Interviewer: The target is a DUF29 domain-containing protein from Pseudanabaena.

Target sequence: MSEKSLYDRDFTAWAKLTTQQLKDKNFEHLDLENLIDEVESLIYEQKKWIRESLIKILTYAMKRLYLDIPERFHDWELYILRGQQQLESDVSDNASILEYWDELFDNAWKIVLIRLEYDFKTDEEFDRHPYPKTWQLSKDFEFLVTDDFFKK

Starting minibinder: SYERAIRRAFKELRKNHDFDKDEKEIADILELLVSDIDIDLSEDEMKELVDYIFKAMVKSEEFREALKSDDYGKAMELFQKFLDEFLRFLR

Predicted complex (target, then binder):
Amino acid sequence: MSEKSLYDRDFTAWAKLTTQQLKDKNFEHLDLENLIDEVESLIYEQKKWIRESLIKILTYAMKRLYLDIPERFHDWELYILRGQQQLESDVSDNASILEYWDELFDNAWKIVLIRLEYDFKTDEEFDRHPYPKTWQLSKDFEFLVTDDFFKK
Amino acid sequence: SYERAIRRAFKELRKNHDFDKDEKEIADILELLVSDIDIDLSEDEMKELVDYIFKAMVKSEEFREALKSDDYGKAMELFQKFLDEFLRFLR
């Protein structure tokens, strides 16, 4: 009784077979479901990279805007800049990915809130400033890659 | 690969065709949380993790209340608790 496809048993063998079937235009036995899944994974990976860049920008922008720790400002601004450079790189020659921008922003924002709450506990003697649970500035891609959008 | 394991686990989870609105939201946030951590799991182990934690989150009134109130600190705390419980089963 067959229980696992070649895709699950031996991914490299599956990829080699699938490639040869495509080269030969032999579609009759093509594993279409897994092939579609692998092509979709390219978009999934692009979304992940964009989301990671956006999380970096938003996390450090929130810290820069709402945590009064001036000795950290330069480092936070540097991290924002690095995130912006990565985001611009991820979108370069990839403009169609911006069709997912609202989804990517909303998902990134949820992670930012989690990281702010969990990973970076404020110093309780200086820094119990509340921060907003909603993003207070423009969500637009063009705005978020603007130098110093978070103010000086 | 790790990314393939995540993607396939959540595709299988979503084949459940009776998700209500809350369950869909829980699945979406769980995928984000799992994607944000670095766990070295096989594809089969990832499927088990995803199934275990999803069920725990759906059963948890505390988790659902945390999401509704945007209390992501509490949501993360509960996720970590469920993750730790699962990892103890693997050991």
């Amino acid at each position: 009784m067959s229980e696992k496809s070649l895709y699950d048993r031996d991914f490299t063998a599956w990829a080699k077979l699938t490639t040869q079937q495509l080269k030969d235009k032999n579609f009759e036995h093509l594993d279409l479901e897994n092939l579609i899944d692998e092509v979709e994974s390219l978009i999934y990976e692009q979304k992940k990279w964009i989301r990671e860049s956006l999380i970096k920008i938003l996390t450090y922008a929130m810290k820069r805007l709402y945590l009064d720790i001036p000795e950290r400002f330069h480092d936070w601004e540097l991290y924002i800049l690095r995130g912006q450079q990565q985001l611009e790189s991820d979108v370069s020659d990839n403009a169609s990915i911006l069709e997912y921008w609202d989804e990517l922003f909303d998902n990134a924002w949820k992670i930012v809130l989690i990281r702010l709450e969990y990973d970076f506990k404020t110093d309780e003697e200086f820094d119990r400033h509340p921060y907003p649970k909603t993003w207070q500035l423009s969500k637009d891609f063009e705005f978020l890659v603007t130098d110093d959008f978070f103010k000086k | 690969s790790y990314e393939r394991a995540i993607r396939r686990a959540f595709k299988e989870l979503r084949k459940n065709h009776d998700f209500d609105k809350d369950e869909k939201e829980i699945a979406d946030i769980l995928e984000l949380l799992v994607s944000d951590i670095d766990i070295d799991l096989s594809e089969d182990e990832m499927k088990e993790l995803v199934d275990y934690i999803f069920k725990a989150m759906v059963k948890s009134e505390e988790f659902r209340e945390a999401l509704k109130s945007d209390d992501y600190g509490k949501a993360m705390e509960l996720f970590q608790k469920f993750l730790d419980e699962f990892l103890r089963f693997l050991r």

Designer: Every structure and outcome here comes from a structure prediction model, and none rests on measured binding.

Interviewer: Round one makes R7->E and R8->W in the binder's first helix. What do those arginines touch?

Designer: R7 forms salt bridges with target D37 and E38, hydrogen bonds to the D37 backbone and rests against S41 and Y44. R8 lies on target Y7, hydrogen bonds to N34 and pairs with D37. With both replaced, the design underperforms in silico, and the model cannot place it reliably. Putting an acid beside an acidic patch while removing two positive charges is a plausible cause, though the substitutions can't be judged separately.

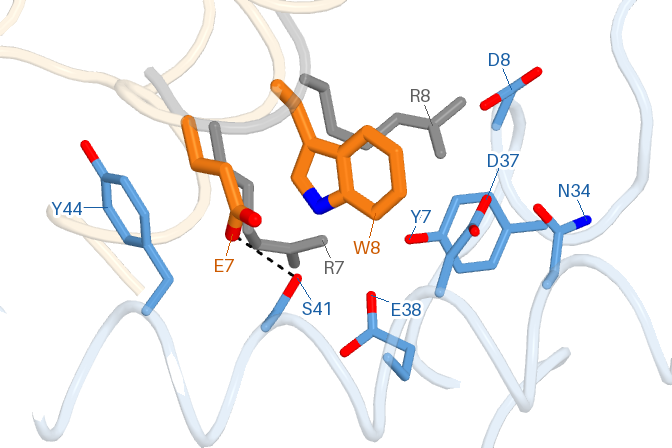
Binder R7->E and R8->W near target Y7, N34, D37 and E38, with old side chains in gray, new ones in orange and target residues in blue. In every panel, a dashed line is a polar contact in that particular model; the text counts only contacts that most of the models share.

Interviewer: Round two is Y72->F, in the binder's fifth helix, where the tyrosine lies against target K110, L113 and I114. How does it fare?

Designer: Computed binding goes down, and no dependable pose emerges. Only the hydroxyl is removed, which suggests it matters, but the tyrosine shows no hydrogen bond to the target that would explain why.

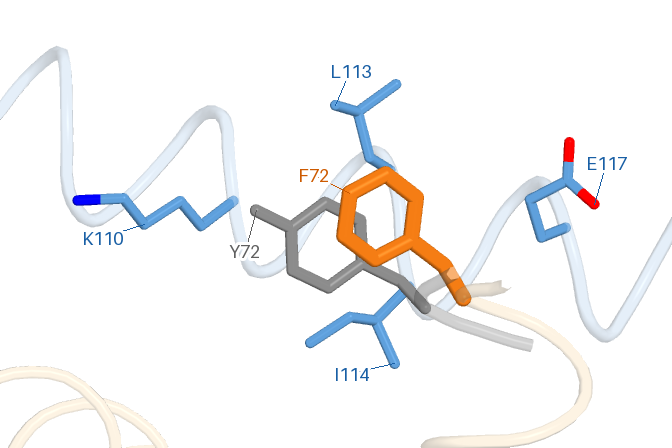
Binder Y72->F beside target K110, L113, I114 and E117.

Interviewer: What about R8->F with S35->M in round three?

Designer: R8 has its contacts with target Y7, N34 and D37, while S35, in the binder's second helix, only grazes target Y44, K48 and R51. This pair ranks far worse, and its placement is uncertain. Phenylalanine can't supply arginine's polar bonds, and methionine may crowd a spot that serine fits. Either could be responsible, so the starting design remains the reference.

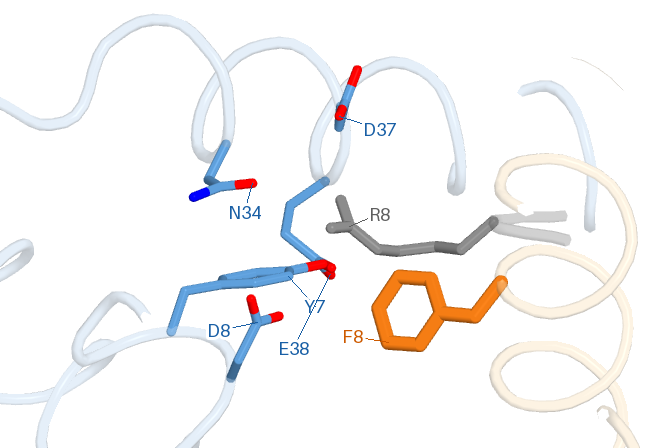
Binder R8->F near target Y7, N34 and D37.

Interviewer: Round four is I29->F. That isoleucine sits in the second helix and touches target K110.

Designer: It outperforms the reference in silico by a wide margin, and takes its place. F29 still touches K110, with no new partner. A flat ring may cover the lysine's hydrocarbon stretch better, or settle the binder's own helices, but the contacts alone don't account for so large a gain.

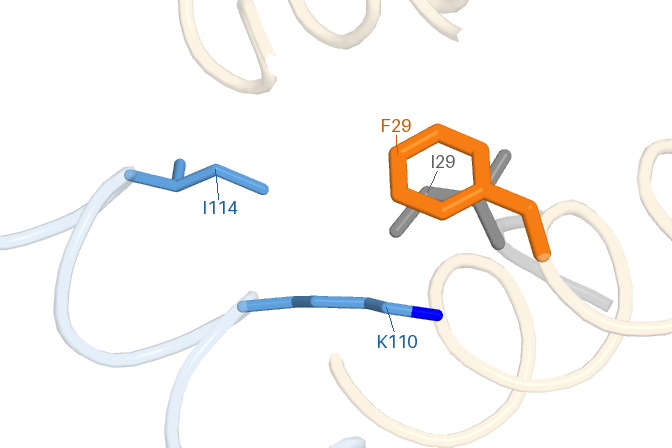
Binder I29->F beside target K110 and I114.

Interviewer: Round five combines E31->D and G73->P. Where do they sit?

Designer: E31, in the second helix, leans on target Y44 and hydrogen bonds to it. G73, in the fifth, makes a backbone hydrogen bond to target E117. The ranking is about the same, so neither substitution is kept. The shorter D31 has no consistent hold on the target, and P73, lacking a backbone NH, rests against E117 instead. Binder E3 loses its packing against target K48, while binder D71 no longer sits near the similarly charged E117. The gains and losses may cancel.

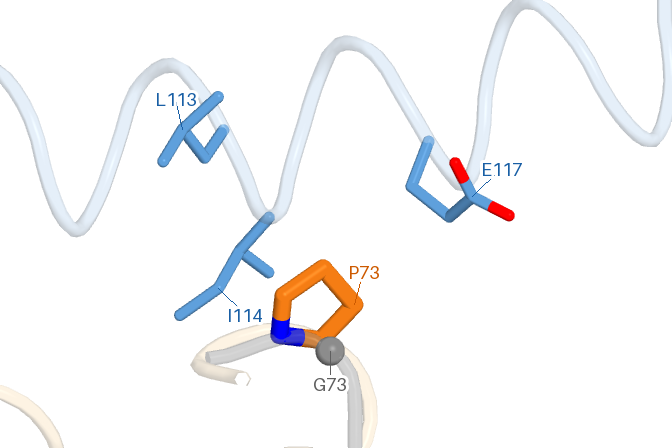
Binder G73->P near target L113, I114 and E117.

Interviewer: In round six we have R7->Y and M76->N. R7 still pairs with target D37 and E38, and M76, in the fifth helix, touches target I114. What happens?

Designer: Computed binding goes up, and both substitutions enter the reference. Binder Y7 lies along target D37, E40, S41 and Y44 and hydrogen bonds to E40. N76 keeps the contact with I114. Binder R4 leaves target F11 and gains a salt bridge to E38. My inference is that tyrosine fits this helical surface while R4 takes over some charge pairing, but the credit belongs to the two substitutions together.

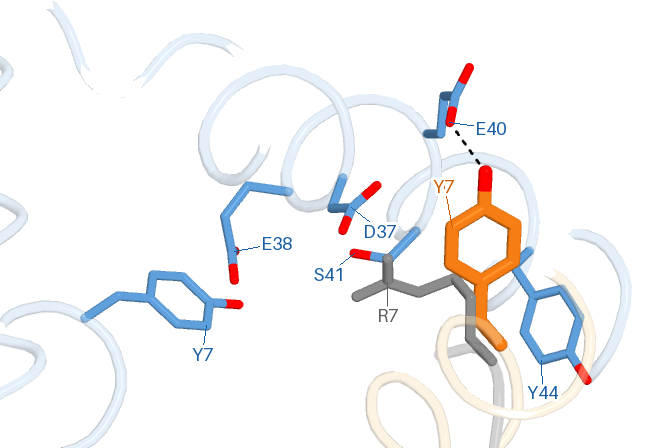
Binder R7->Y among target D37, E38, E40, S41 and Y44.

Interviewer: Round seven is R8->K alone, at the arginine touching target Y7, N34 and D37.

Designer: The design ranks level with the reference, which stays as it is. K8 retains the salt bridge to D37 and gives up the other contacts, so those appear dispensable here.

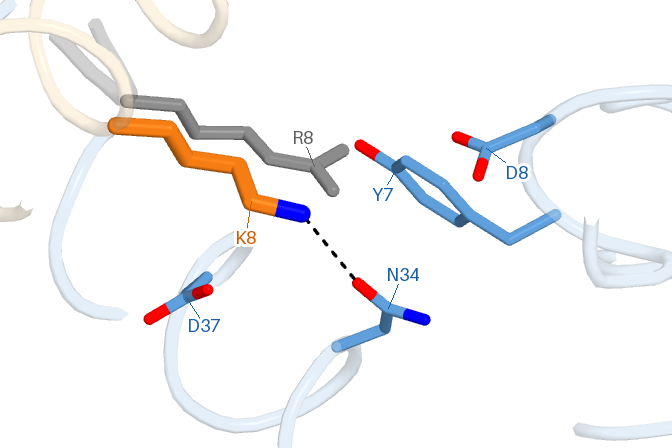
Binder R8->K near target Y7, D8, N34 and D37.

Interviewer: Round eight brings E31->D and G73->P to the current reference. What are the old residues doing now?

Designer: E31 still touches and hydrogen bonds to target Y44, while G73 only brushes target I114 and E117. This time the pair outperforms the reference in silico and is carried forward. D31 keeps both interactions with Y44, P73 rests on E117, and binder D71 again loses its proximity to that acid. Binder S35 gains a hydrogen bond to target R51, binder E3 reaches target Y44, and binder R8 settles against target D37.

Interviewer: Why would it differ from round five?

Designer: The reference now carries R7->Y and M76->N. In this setting the glycine has no hydrogen bond to lose, and the aspartate holds on to Y44, so the pair probably costs less. Which substitution contributes more is unresolved.

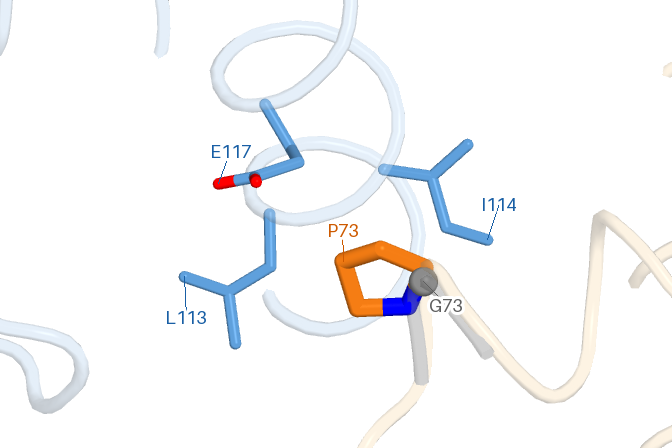
Binder G73->P beside target L113, I114 and E117.

Interviewer: Round nine is L33->F with Y72->W. L33, in the second helix, skims target I111 and I114, and Y72 covers target K110, L113 and I114.

Designer: Computed binding drops sharply. F33 does press against I111 and I114, but W72 misses L113, and binder F29 loses target K110. Two larger rings may overfill this region and displace their neighbours, although neither is isolated as the cause.

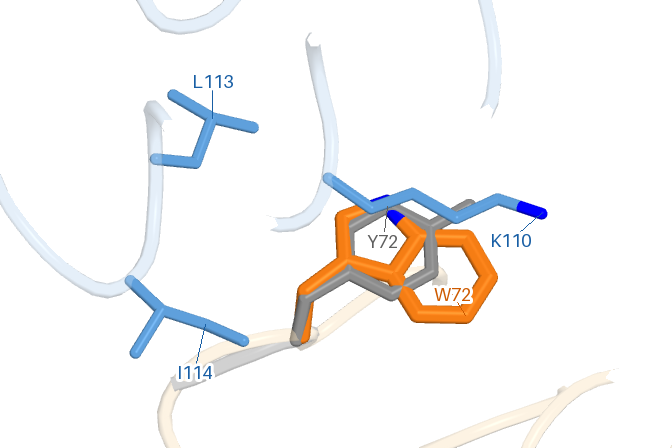
Binder Y72->W beside target K110, L113 and I114.

Interviewer: And E3->D with L32->F in round ten?

Designer: E3, in the first helix, lies against target Y44, E45 and K48, attracted to the lysine but close to the negative E45. L32, in the second, nestles among target R51, N107, K110 and I111. The variant ranks far worse. D3 keeps the K48 salt bridge and remains near E45, but loses its packing. F32 touches only R51 and N107. Poorer fit at either position could explain the result.

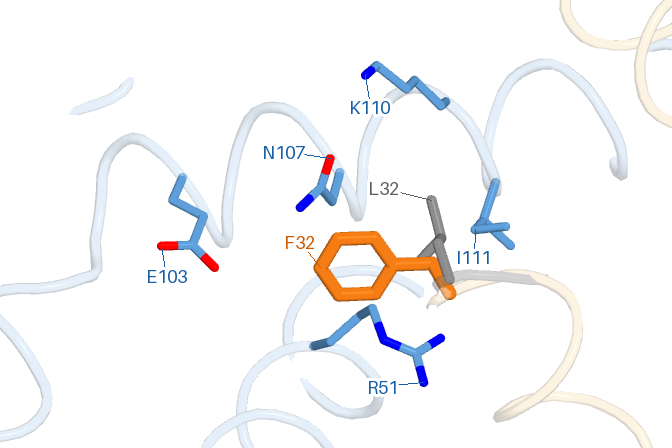
Binder L32->F among target R51, N107, K110 and I111.

Interviewer: Round eleven pairs E3->D with R8->K. E3 has those same partners, and R8 touches target Y7, N34 and D37.

Designer: Computed binding is essentially unchanged, and the pair isn't adopted. D3 preserves all the glutamate's contacts. K8 still touches all the arginine's partners, though without the salt bridge to D37. Aspartate seems acceptable at binder position 3, which shifts suspicion for round ten toward L32->F.

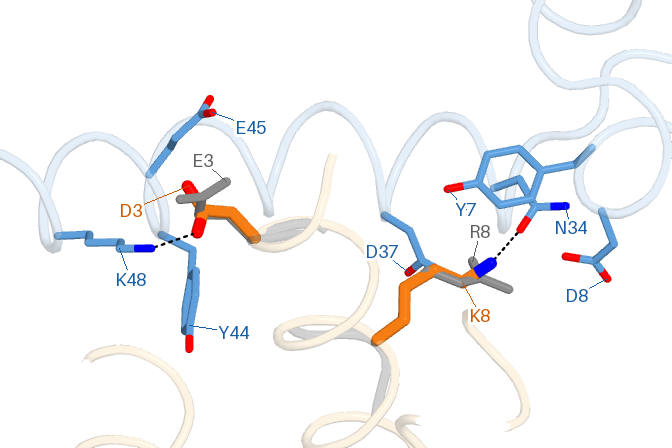
Binder E3->D and R8->K near target Y7, N34, D37, Y44, E45 and K48.

Interviewer: Round twelve is L32->F by itself, replacing the leucine among target R51, N107, K110 and I111.

Designer: It underperforms heavily in silico, so this substitution is enough to do the damage. F32 reaches N107, K110 and I111 but loses R51. Binder F29, Y72 and R8 also lose packing against target K110, L113 and D37, respectively, and a new salt bridge from binder K15 to target E33 doesn't compensate. The ring is probably too bulky for the leucine's niche and shifts the whole binder.

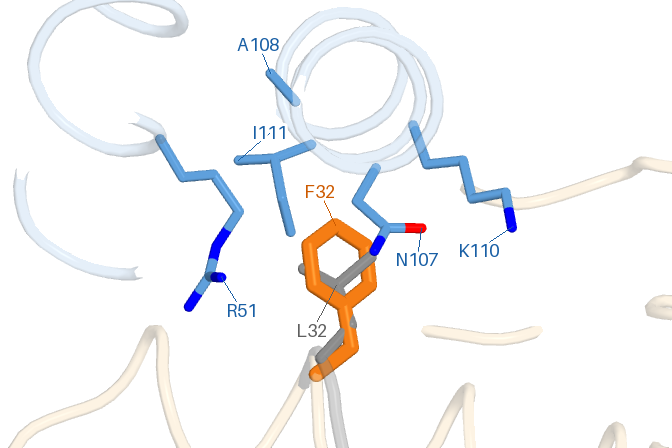
Binder L32->F beside target R51, N107, K110 and I111.

Interviewer: What do H17->N and L78->F do in round thirteen?

Designer: Binder H17 is in a loop and L78 is in the fifth helix, and neither touches the target consistently. The ranking holds about steady, with no change of reference. The replacements stay out of the interface too, which probably explains it. Binder R8 gains a salt bridge to target D8, and binder F29 loses target K110, a further hint that this contact isn't the whole story for F29.

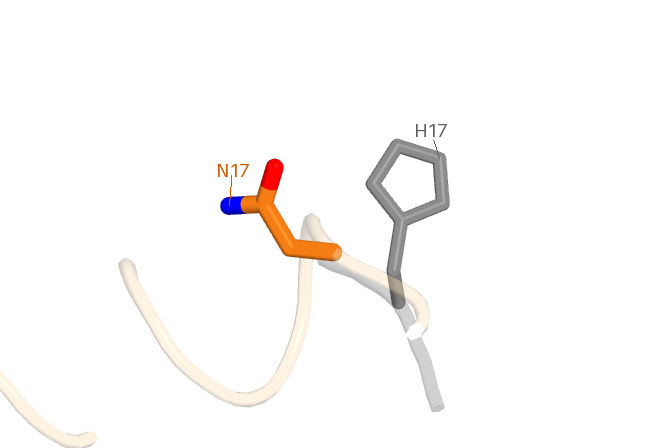
Binder H17->N, with no target residue near enough to be drawn.

Interviewer: Round fourteen makes I6->K and L32->H. I6, in the first helix, rests on target Y44, and L32 is in its usual niche.

Designer: Computed binding falls a long way. K6 hardly reaches Y44. H32 touches and hydrogen bonds to target N107 but gives up R51, K110 and I111. Binder R8 and S35 gain polar bonds, while binder E3 and R4 lose packing against target Y44 and Y7. The new polar bonds apparently can't replace the lost nonpolar contact, though I can't divide the cost between the substitutions.

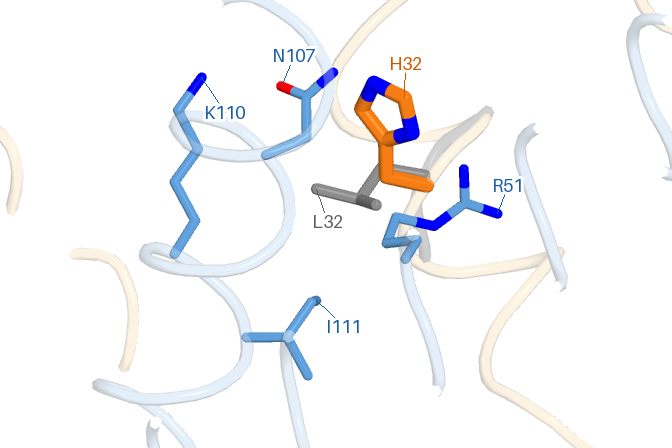
Binder L32->H among target R51, N107, K110 and I111.

Interviewer: Round fifteen applies R8->K alone to this reference, where the arginine touches target Y7, N34 and D37.

Designer: It ranks about the same, and the arginine stays. K8 touches only target Y7, and binder R4 loses its hold on that tyrosine. Lysine keeps different contacts each time with a similar outcome, so no single bond from position 8 looks essential.

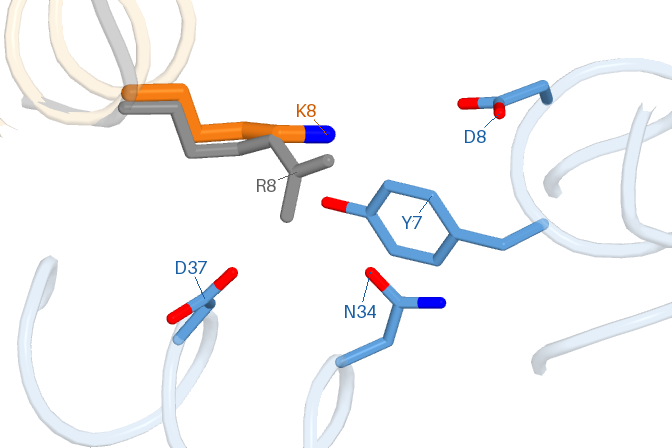
Binder R8->K beside target Y7, D8, N34 and D37.

Interviewer: Which design is best overall?

Designer: The reference from round eight, carrying R7->Y, I29->F, E31->D, G73->P and M76->N. It ranks far better than the start, and its interface is predicted with confidence.

Final sequence: SYERAIYRAFKELRKNHDFDKDEKEIADFLDLLVSDIDIDLSEDEMKELVDYIFKAMVKSEEFREALKSDDYPKANELFQKFLDEFLRFLR

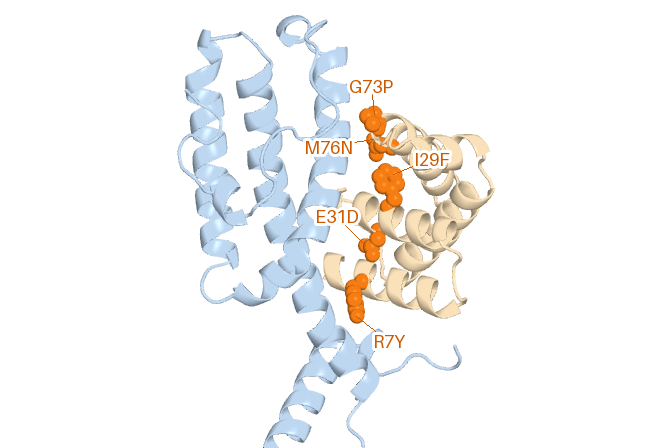
The whole final complex, with the target in pale blue, the binder in pale orange and side chains that differ from the start as orange spheres.

Interviewer: So what does this target want from a binder?

Designer: The predictions favor closely fitted side chains along the target surface from N107 to I114. That means leucine at binder position 32, tyrosine at 72 and phenylalanine at 29, the clearest gain from a single substitution. Binder D36 borders this patch with a salt bridge to target R115.

Around target N34 to Y44, they favor the binder's positive R4, R8 and K11 facing the acids, with lysine tolerated at 8. Binder I6, Y7 and D31 gather on target Y44, and either acid at binder position 3 can pair with target K48. Binder Y7 with N76, and D31 with P73, are supported only as pairs, the latter only once the former is present.

The clearest things to avoid are phenylalanine at binder position 32 or 72. Histidine at 32, lysine at 6, glutamate at 7, aromatics at 8, phenylalanine at 33, methionine at 35 and tryptophan at 72 are also suspect, though each appears only within a disfavored pair.